Q: What chemical problem does this site pose for a binder?

A: The target, a DUF402 domain-containing protein from Staphylococcus, presents a helix rich in charged and amide side chains, beside strands bearing greasy and aromatic ones. A nanobody has to replace the water around the polar groups with suitable partners while fitting the nonpolar surface. Every structure and outcome here comes from a prediction model, so the effects on binding are presumably reasonable guesses, not measurements.

Q: These are the sequences, numbered sequentially along each chain rather than by an antibody scheme.

Target: SRVIQVIVYFHSEYWFNVICMFREDGIYYYCNLSSPFVCDEEALKYIDYDLDIKVYPNGKYHLLDEDEYEQHMNQMNYPHDIDIILRRNVDILQQWIEQKKGPFAPDFIKVWKERYKKIRQY

Starting nanobody: QVQLVESGGGLVQPGGSLRLSCAASRSDFASRRYGWYRQAPGKERESVASHGSTGVITYADSVKGRFTISRDNAKNTVYLQMNSLKPEDTAVYYCTTRRLFSSDKSWGQGTQVTVSS

Here is the predicted structure of the unmutated complex.
Amino acid sequence: SRVIQVIVYFHSEYWFNVICMFREDGIYYYCNLSSPFVCDEEALKYIDYDLDIKVYPNGKYHLLDEDEYEQHMNQMNYPHDIDIILRRNVDILQQWIEQKKGPFAPDFIKVWKERYKKIRQY
Amino acid sequence: QVQLVESGGGLVQPGGSLRLSCAASRSDFASRRYGWYRQAPGKERESVASHGSTGVITYADSVKGRFTISRDNAKNTVYLQMNSLKPEDTAVYYCTTRRLFSSDKSWGQGTQVTVSS
Repeated sequence: SRVIQVIVYFHSEYWFNVICMFREDGIYYYCNLSSPFVCDEEALKYIDYDLDIKVYPNGKYHLLDEDEYEQHMNQMNYPHDIDIILRRNVDILQQWIEQKKGPFAPDFIKVWKERYKKIRQY
Repeated sequence: QVQLVESGGGLVQPGGSLRLSCAASRSDFASRRYGWYRQAPGKERESVASHGSTGVITYADSVKGRFTISRDNAKNTVYLQMNSLKPEDTAVYYCTTRRLFSSDKSWGQGTQVTVSS
């Protein structure tokens, strides 16, 4: 494979997770719409809503169009409250991508490596 | 095709304020995401502020607390209130729009903002 490194980003408040794939031709992001995680026992638990956004090294990204989204929601029979939350989180995710926030920030790895060192040094 | 017309740019001294306007020409205004990008000489365009279709607003860290994006659905107009302006805010500011679930953007012609003494 041409994958060099993988970092997985989970957030306790947002309804998505982000897989950062470092490949020879740049960084790809695979973003999954999911419930916020819950950590118990030995596992991170969350509900995957099977909606993904792929972000390319040039910053372009695609999700399904709105008709495809509605078809997916109907096929999966998700409650209306879930539809509201997922739409809001797609909006948030797209804004993060475009503004280079969170896992999309240019120095994301550097910041997290520094945080990791501080925790371990304690 | 959506047409976007920016206005309100100009020359202002450091610490001053400007309000940019972006008039949109389509009836689906309320269902679209709007944003402001800027491009300084010799630099790539960067996102400044975004007003999502669900009401989510975000700002670039460099303008947070100083800039405010808003929209008026009745007037099909998006605004960018820029306060405490700095020389590094000098750029051509572009209004953009797209539908939720798409990265394909329509762009305005841009309006020049110059912050200089």

The first round changes the binder's CDR2 loop: threonine 54 to serine, threonine 58 to isoleucine and tyrosine 59 to glutamate. What happens?

A: Predicted affinity falls, so the starting design remains the baseline. There, Thr54 rests against target Arg87, Arg88 and Asp91 and hydrogen-bonds to Asp91. Binder Thr58 bonds to target Gln95 and Gln99, which isoleucine's side chain cannot do, and the Tyr59 backbone bonds to target Gln99 and Lys101. The variant has no reliable pose, and no single change can be blamed.

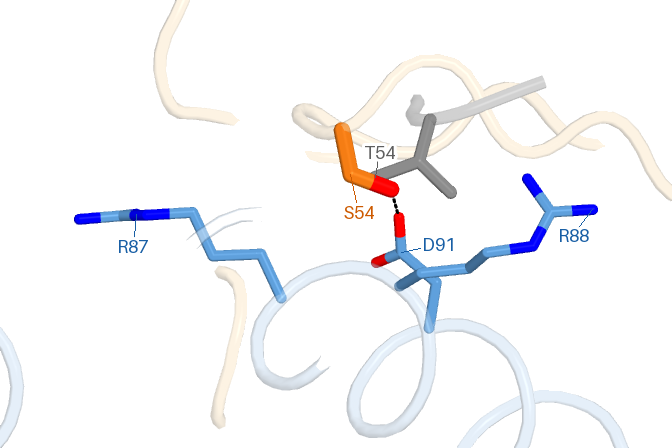
Threonine 54 to serine, with the old side chain gray, the new one orange, and target Arg87, Arg88 and Asp91 blue. Here and below, any dashes link polar atoms that lie close in one sampled model; the description keeps to bonds found in a majority of the models.

Q: What about threonine 54 to asparagine alone?

A: This is predicted to diminish binding, and the placement is uncertain. Asparagine can hydrogen-bond, but its longer, flat amide may not reproduce the fit of threonine's hydroxyl and methyl beside target Asp91.

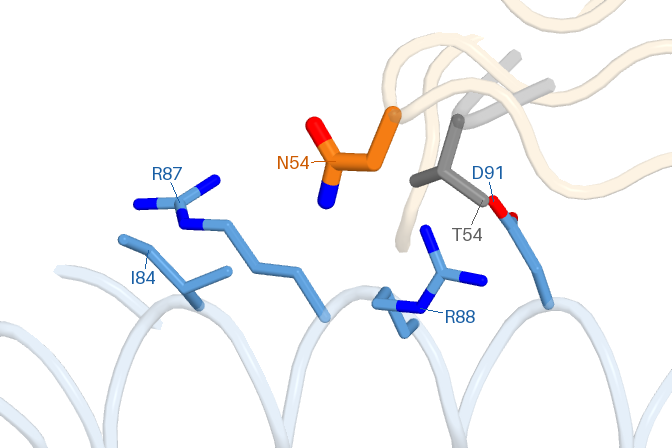
Threonine 54 to asparagine near target Ile84, Arg87, Arg88 and Asp91.

Q: In CDR3, how do arginine 98 to serine and phenylalanine 101 to leucine fare?

A: Predicted affinity rises sharply, and the pair becomes the baseline. Binder Arg98 gives up hydrogen bonds to target Tyr61 and Gln94 and a salt bridge to Glu98, with no steady replacement from serine. Where Phe101 spreads over target residues 63 to 66, Tyr69 and Val90, leucine concentrates on Leu63, Tyr69 and Val90 and bonds to Gln94 through its backbone. The backbones of binder Ser53 and Ser102 gain bonds to target Asp91 and Gln94, respectively. Smaller side chains may let the loops settle closer, though the credit cannot be divided.

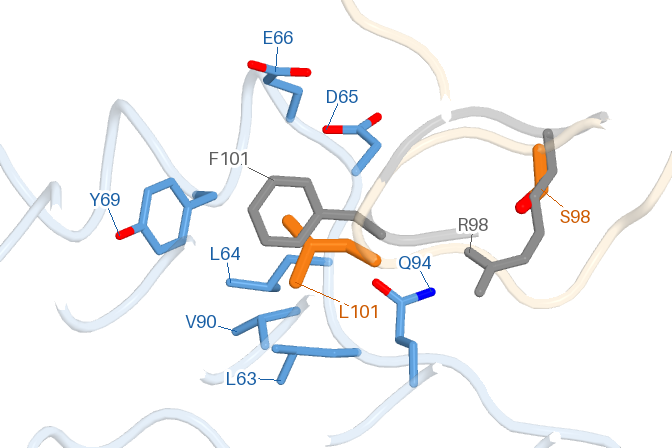
Phenylalanine 101 to leucine and arginine 98 to serine, with target Leu63, Tyr69, Val90 and Gln94.

Q: And serine 53 to arginine, leucine 100 to methionine and serine 103 to lysine?

A: The set is far inferior by the score. In the baseline, binder Ser53 bonds to target Asp91, Leu100 lies against target Arg87, Val90 and Asp91, and Ser103 bonds to the backbone of target Tyr61. Longer side chains might crowd these spots, but no trustworthy pose emerges to show it.

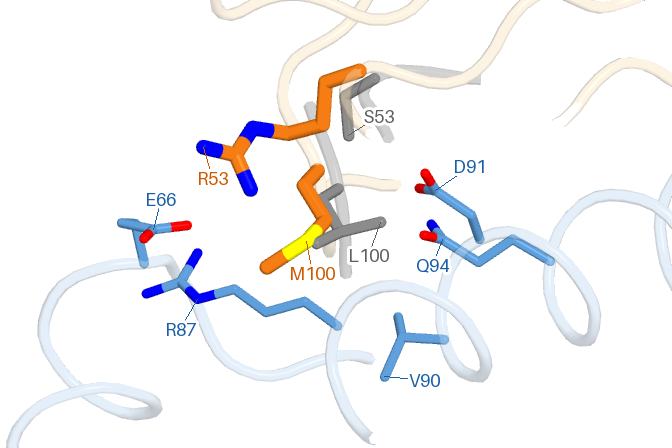
Leucine 100 to methionine and serine 53 to arginine, with target Arg87, Val90, Asp91 and Gln94.

Q: What do serine 53 to lysine and glycine 55 to leucine do?

A: Predicted affinity falls steeply, with no dependable pose. Both CDR2 positions adjoin target Asp91, which Gly55 only grazes. Lysine offers a complementary charge, but the turn may lack room for it or may need glycine's flexibility.

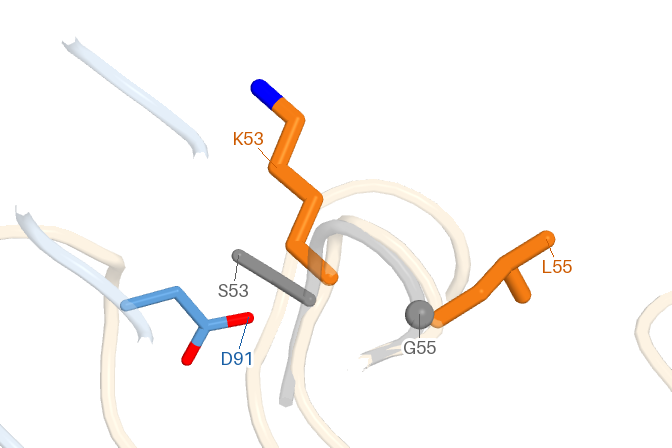
Serine 53 to lysine and glycine 55 to leucine near target Asp91.

Q: Suppose we take glycine 52 to valine, serine 53 to phenylalanine and leucine 100 to isoleucine.

A: Together they are predicted to be very harmful, and the pose is again uncertain. Binder Gly52 brushes target Asp91 and Gln95, so this adds greasy bulk beside polar groups and reshapes the contact with target Val90. Enlarging Ser53 keeps accompanying large losses, although always alongside other changes.

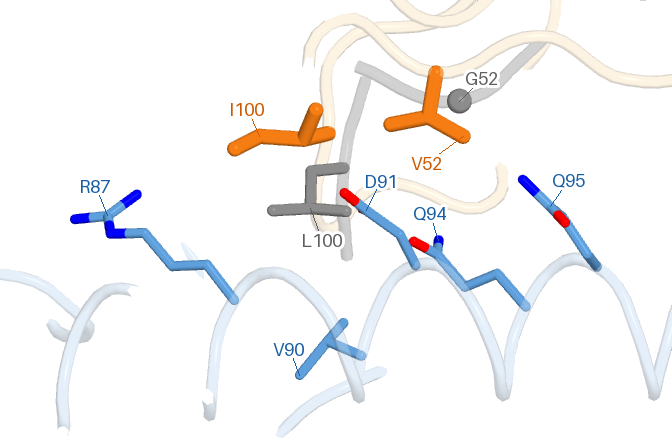
Leucine 100 to isoleucine and glycine 52 to valine, with target Arg87, Val90, Asp91 and Gln95.

Q: How about isoleucine 57 to tyrosine with leucine 101 to serine?

A: Predicted affinity is much lower. Either residue at binder position 57 merely skims target Gln95. Ser101 makes a backbone bond with target Leu63 but loses leucine's packing on Leu63, Tyr69 and Val90, and binder Arg33 loses its salt bridge to target Asp91. Uncovering the greasy patch is a plausible cause.

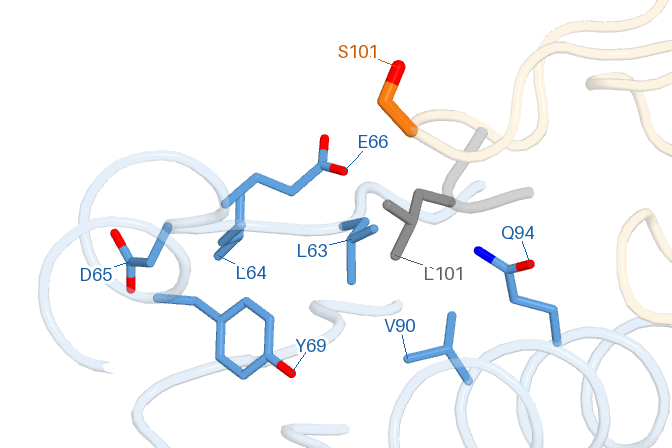
Leucine 101 to serine near target Leu63, Tyr69, Val90 and Gln94.

Q: What comes of serine 102 to asparagine?

A: It is predicted to boost binding and joins the baseline. This CDR3 residue trades its backbone bond to target Gln94 for light contact with Tyr61, His62 and Gln94. CDR2 shifts too, gaining backbone bonds to target Arg88 and Asp91 while losing contacts with Ile92 and Gln95. The local contacts do not explain the gain.

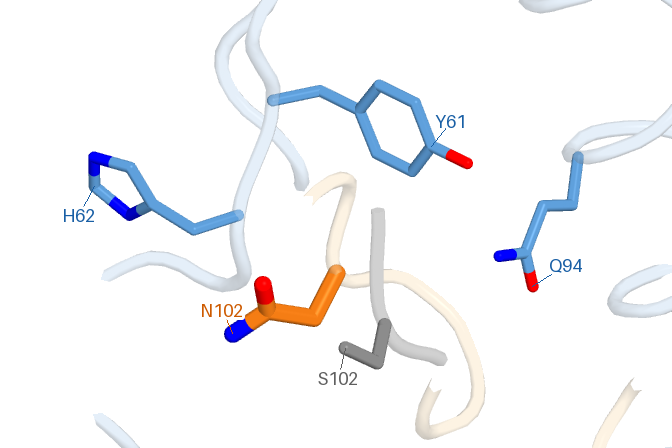
Serine 102 to asparagine near target Tyr61, His62 and Gln94.

Q: In CDR1, what about arginine 33 to proline?

A: Predicted affinity falls a long way. Binder Arg33 leans on target Gln94 and now pairs with Glu98, whereas proline makes no lasting contact. Binder Tyr37 picks up a hydrogen bond to target Glu98, but that apparently does not offset the lost salt bridge and some lost CDR2 contacts.

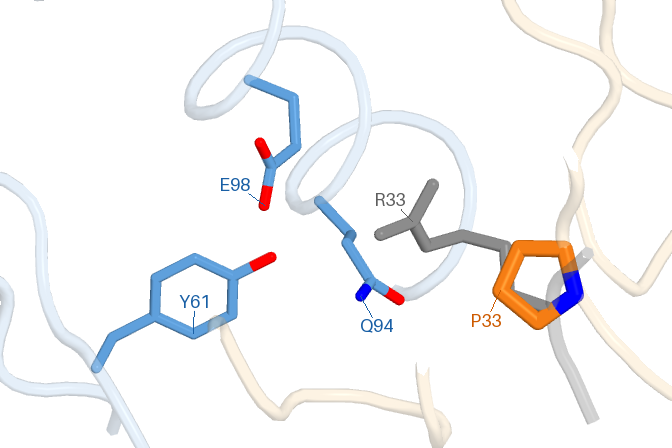
Arginine 33 to proline near target Tyr61, Gln94 and Glu98.

Q: And threonine 58 to serine?

A: It is predicted to be harmless but no real help, so the baseline stays. The binder's hydroxyl switches its hydrogen bond from target Gln95 to Gln99, and serine touches both. The methyl seems dispensable.

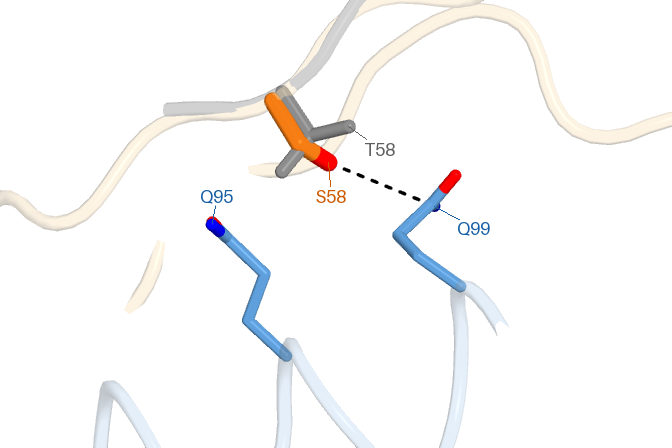
Threonine 58 to serine beside target Gln95 and Gln99.

Q: What if arginine 33 to proline and threonine 58 to serine come together with leucine 100 to valine?

A: Predicted affinity is higher, and all three enter the baseline. Pro33 only grazes target Gln94, but Ser58 now bonds to target Gln99 and Lys101. In the binder's framework, Tyr37 bonds to target Glu98 and Ser47 to Gln99. Val100 keeps leucine's contact with target Tyr69 and lets go of Val90. Given how proline and serine fare singly, the gain seems to depend on context, perhaps a small repositioning of the nanobody. Valine is never tested alone.

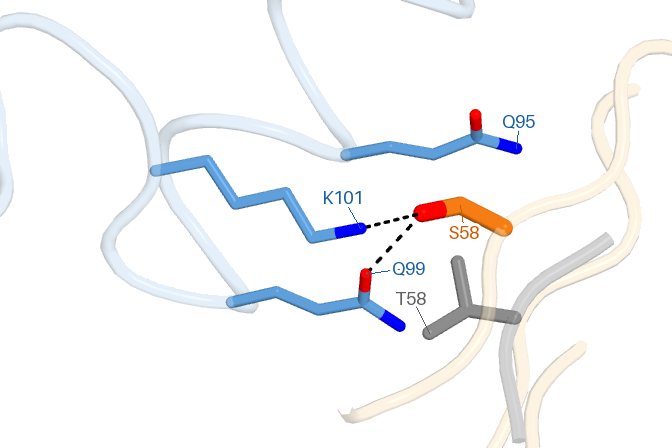
Threonine 58 to serine with target Gln95, Gln99 and Lys101.

Q: Does alanine 30 to isoleucine matter?

A: Predicted affinity is essentially unchanged, and the baseline keeps alanine. Neither side chain at this CDR1 position makes steady contact with the target.

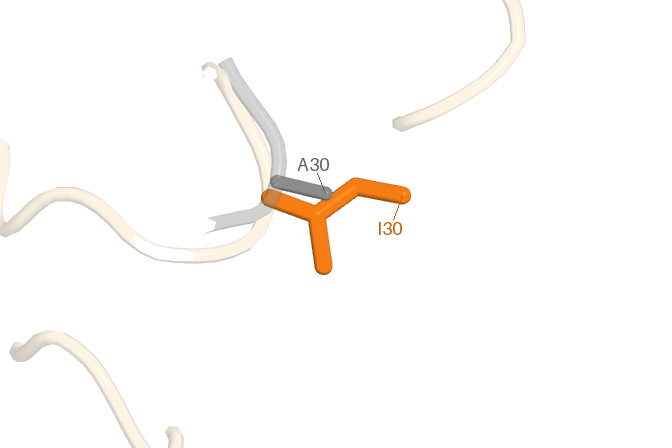
Alanine 30 to isoleucine, with no target residue near enough to draw.

Q: What follows from threonine 54 to serine with serine 98 to aspartate?

A: The pair is predicted to diminish binding greatly, leaving no credible pose. Binder Ser98 hydrogen-bonds to target Gln94 in this baseline, and aspartate might be repelled by nearby target Glu98. Removing Thr54's methyl could also loosen its fit against the helix.

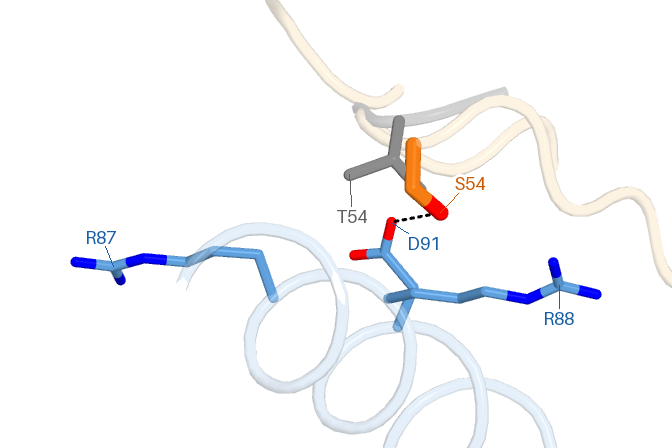
Threonine 54 to serine beside target Arg87, Arg88 and Asp91.

Q: And threonine 54 to asparagine, isoleucine 57 to serine and serine 103 to tyrosine?

A: Predicted affinity is far lower, and the placement is unreliable. Asn54 is already unfavorable alone in the starting design, while Ile57 hardly reaches the target. Binder Ser103 nestles against target Lys60 and Tyr61, bonding to the Tyr61 backbone through both its hydroxyl and its own backbone. A ring may not fit there.

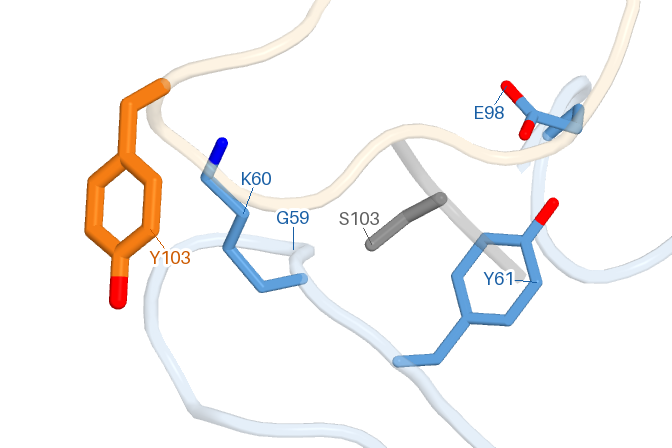
Serine 103 to tyrosine, overlaid on the earlier design's pose, with target Gly59, Lys60, Tyr61 and Glu98.

Q: How do serine 98 to arginine, valine 100 to leucine and serine 103 to asparagine compare?

A: They are inferior by the score. Binder Arg98 regains its salt bridge to target Glu98, Leu100 contacts target Glu66 instead of Tyr69, and Asn103 keeps the strand bonds and adds one to target Gly59. However, binder Tyr37 loses its bond to target Glu98, and binder Arg99 its salt bridge to target Glu68. The new contacts may simply displace more useful ones.

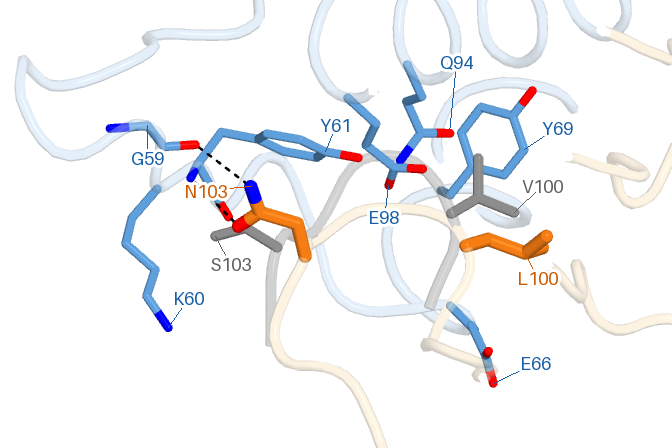
Serine 103 to asparagine and valine 100 to leucine, with target Gly59, Lys60, Tyr61, Glu66 and Tyr69.

Q: What about threonine 54 to leucine?

A: This is predicted to be harmful. Leucine still lies against target Arg87 and Arg88 and keeps the backbone bond to Asp91, but loses the side-chain bond and packing there. Taken with the asparagine result, this suggests the spot wants a compact hydroxyl-bearing residue.

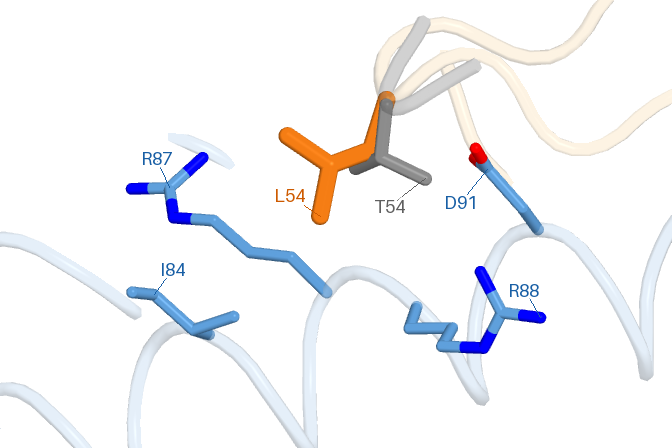
Threonine 54 to leucine near target Ile84, Arg87, Arg88 and Asp91.

Q: Which design is best overall?

A: The baseline carrying Pro33, Ser58, Ser98, Val100, Leu101 and Asn102. Its predicted affinity is far higher than the start's, and its interface is modelled with confidence.

Final nanobody: QVQLVESGGGLVQPGGSLRLSCAASRSDFASRPYGWYRQAPGKERESVASHGSTGVISYADSVKGRFTISRDNAKNTVYLQMNSLKPEDTAVYYCTTSRVLNSDKSWGQGTQVTVSS

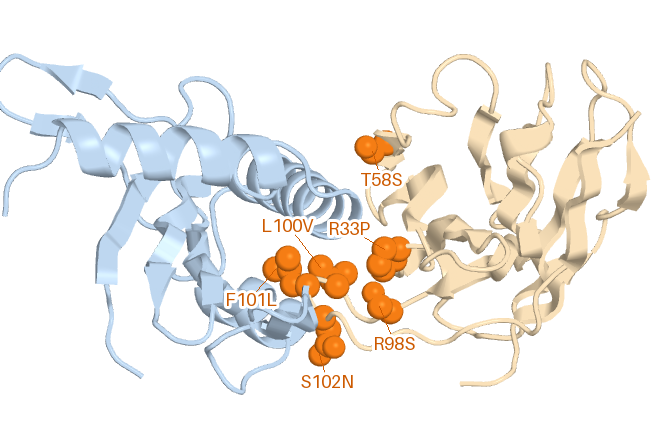
The final complex, with the target pale blue, the binder pale orange and the changed side chains as orange spheres.

Q: So what does this target want from a binder?

A: Along the helix, the predictions favor small polar side chains: binder Thr54 at target Asp91, Ser50 at Gln95, Ser47 and Ser58 at Gln99, and Ser98 at Gln94. They favor binder Leu101 on the greasy patch of target Leu51, Ile53, Leu63 and Val90, with Val100 against target Tyr69. Binder Ser103 pairs with the strand at target Tyr61, with asparagine preferred at binder position 102. Binder Arg99 forms a salt bridge with target Glu68, while binder Lys105 and Tyr37 engage target Glu98.

The predictions disfavor replacing binder Thr54 or introducing Pro33 alone. With less certainty, since these changes come in groups, they also disfavor bulk at binder positions 52, 53, 55 and 103, charge at 98, and a small polar side chain at 101.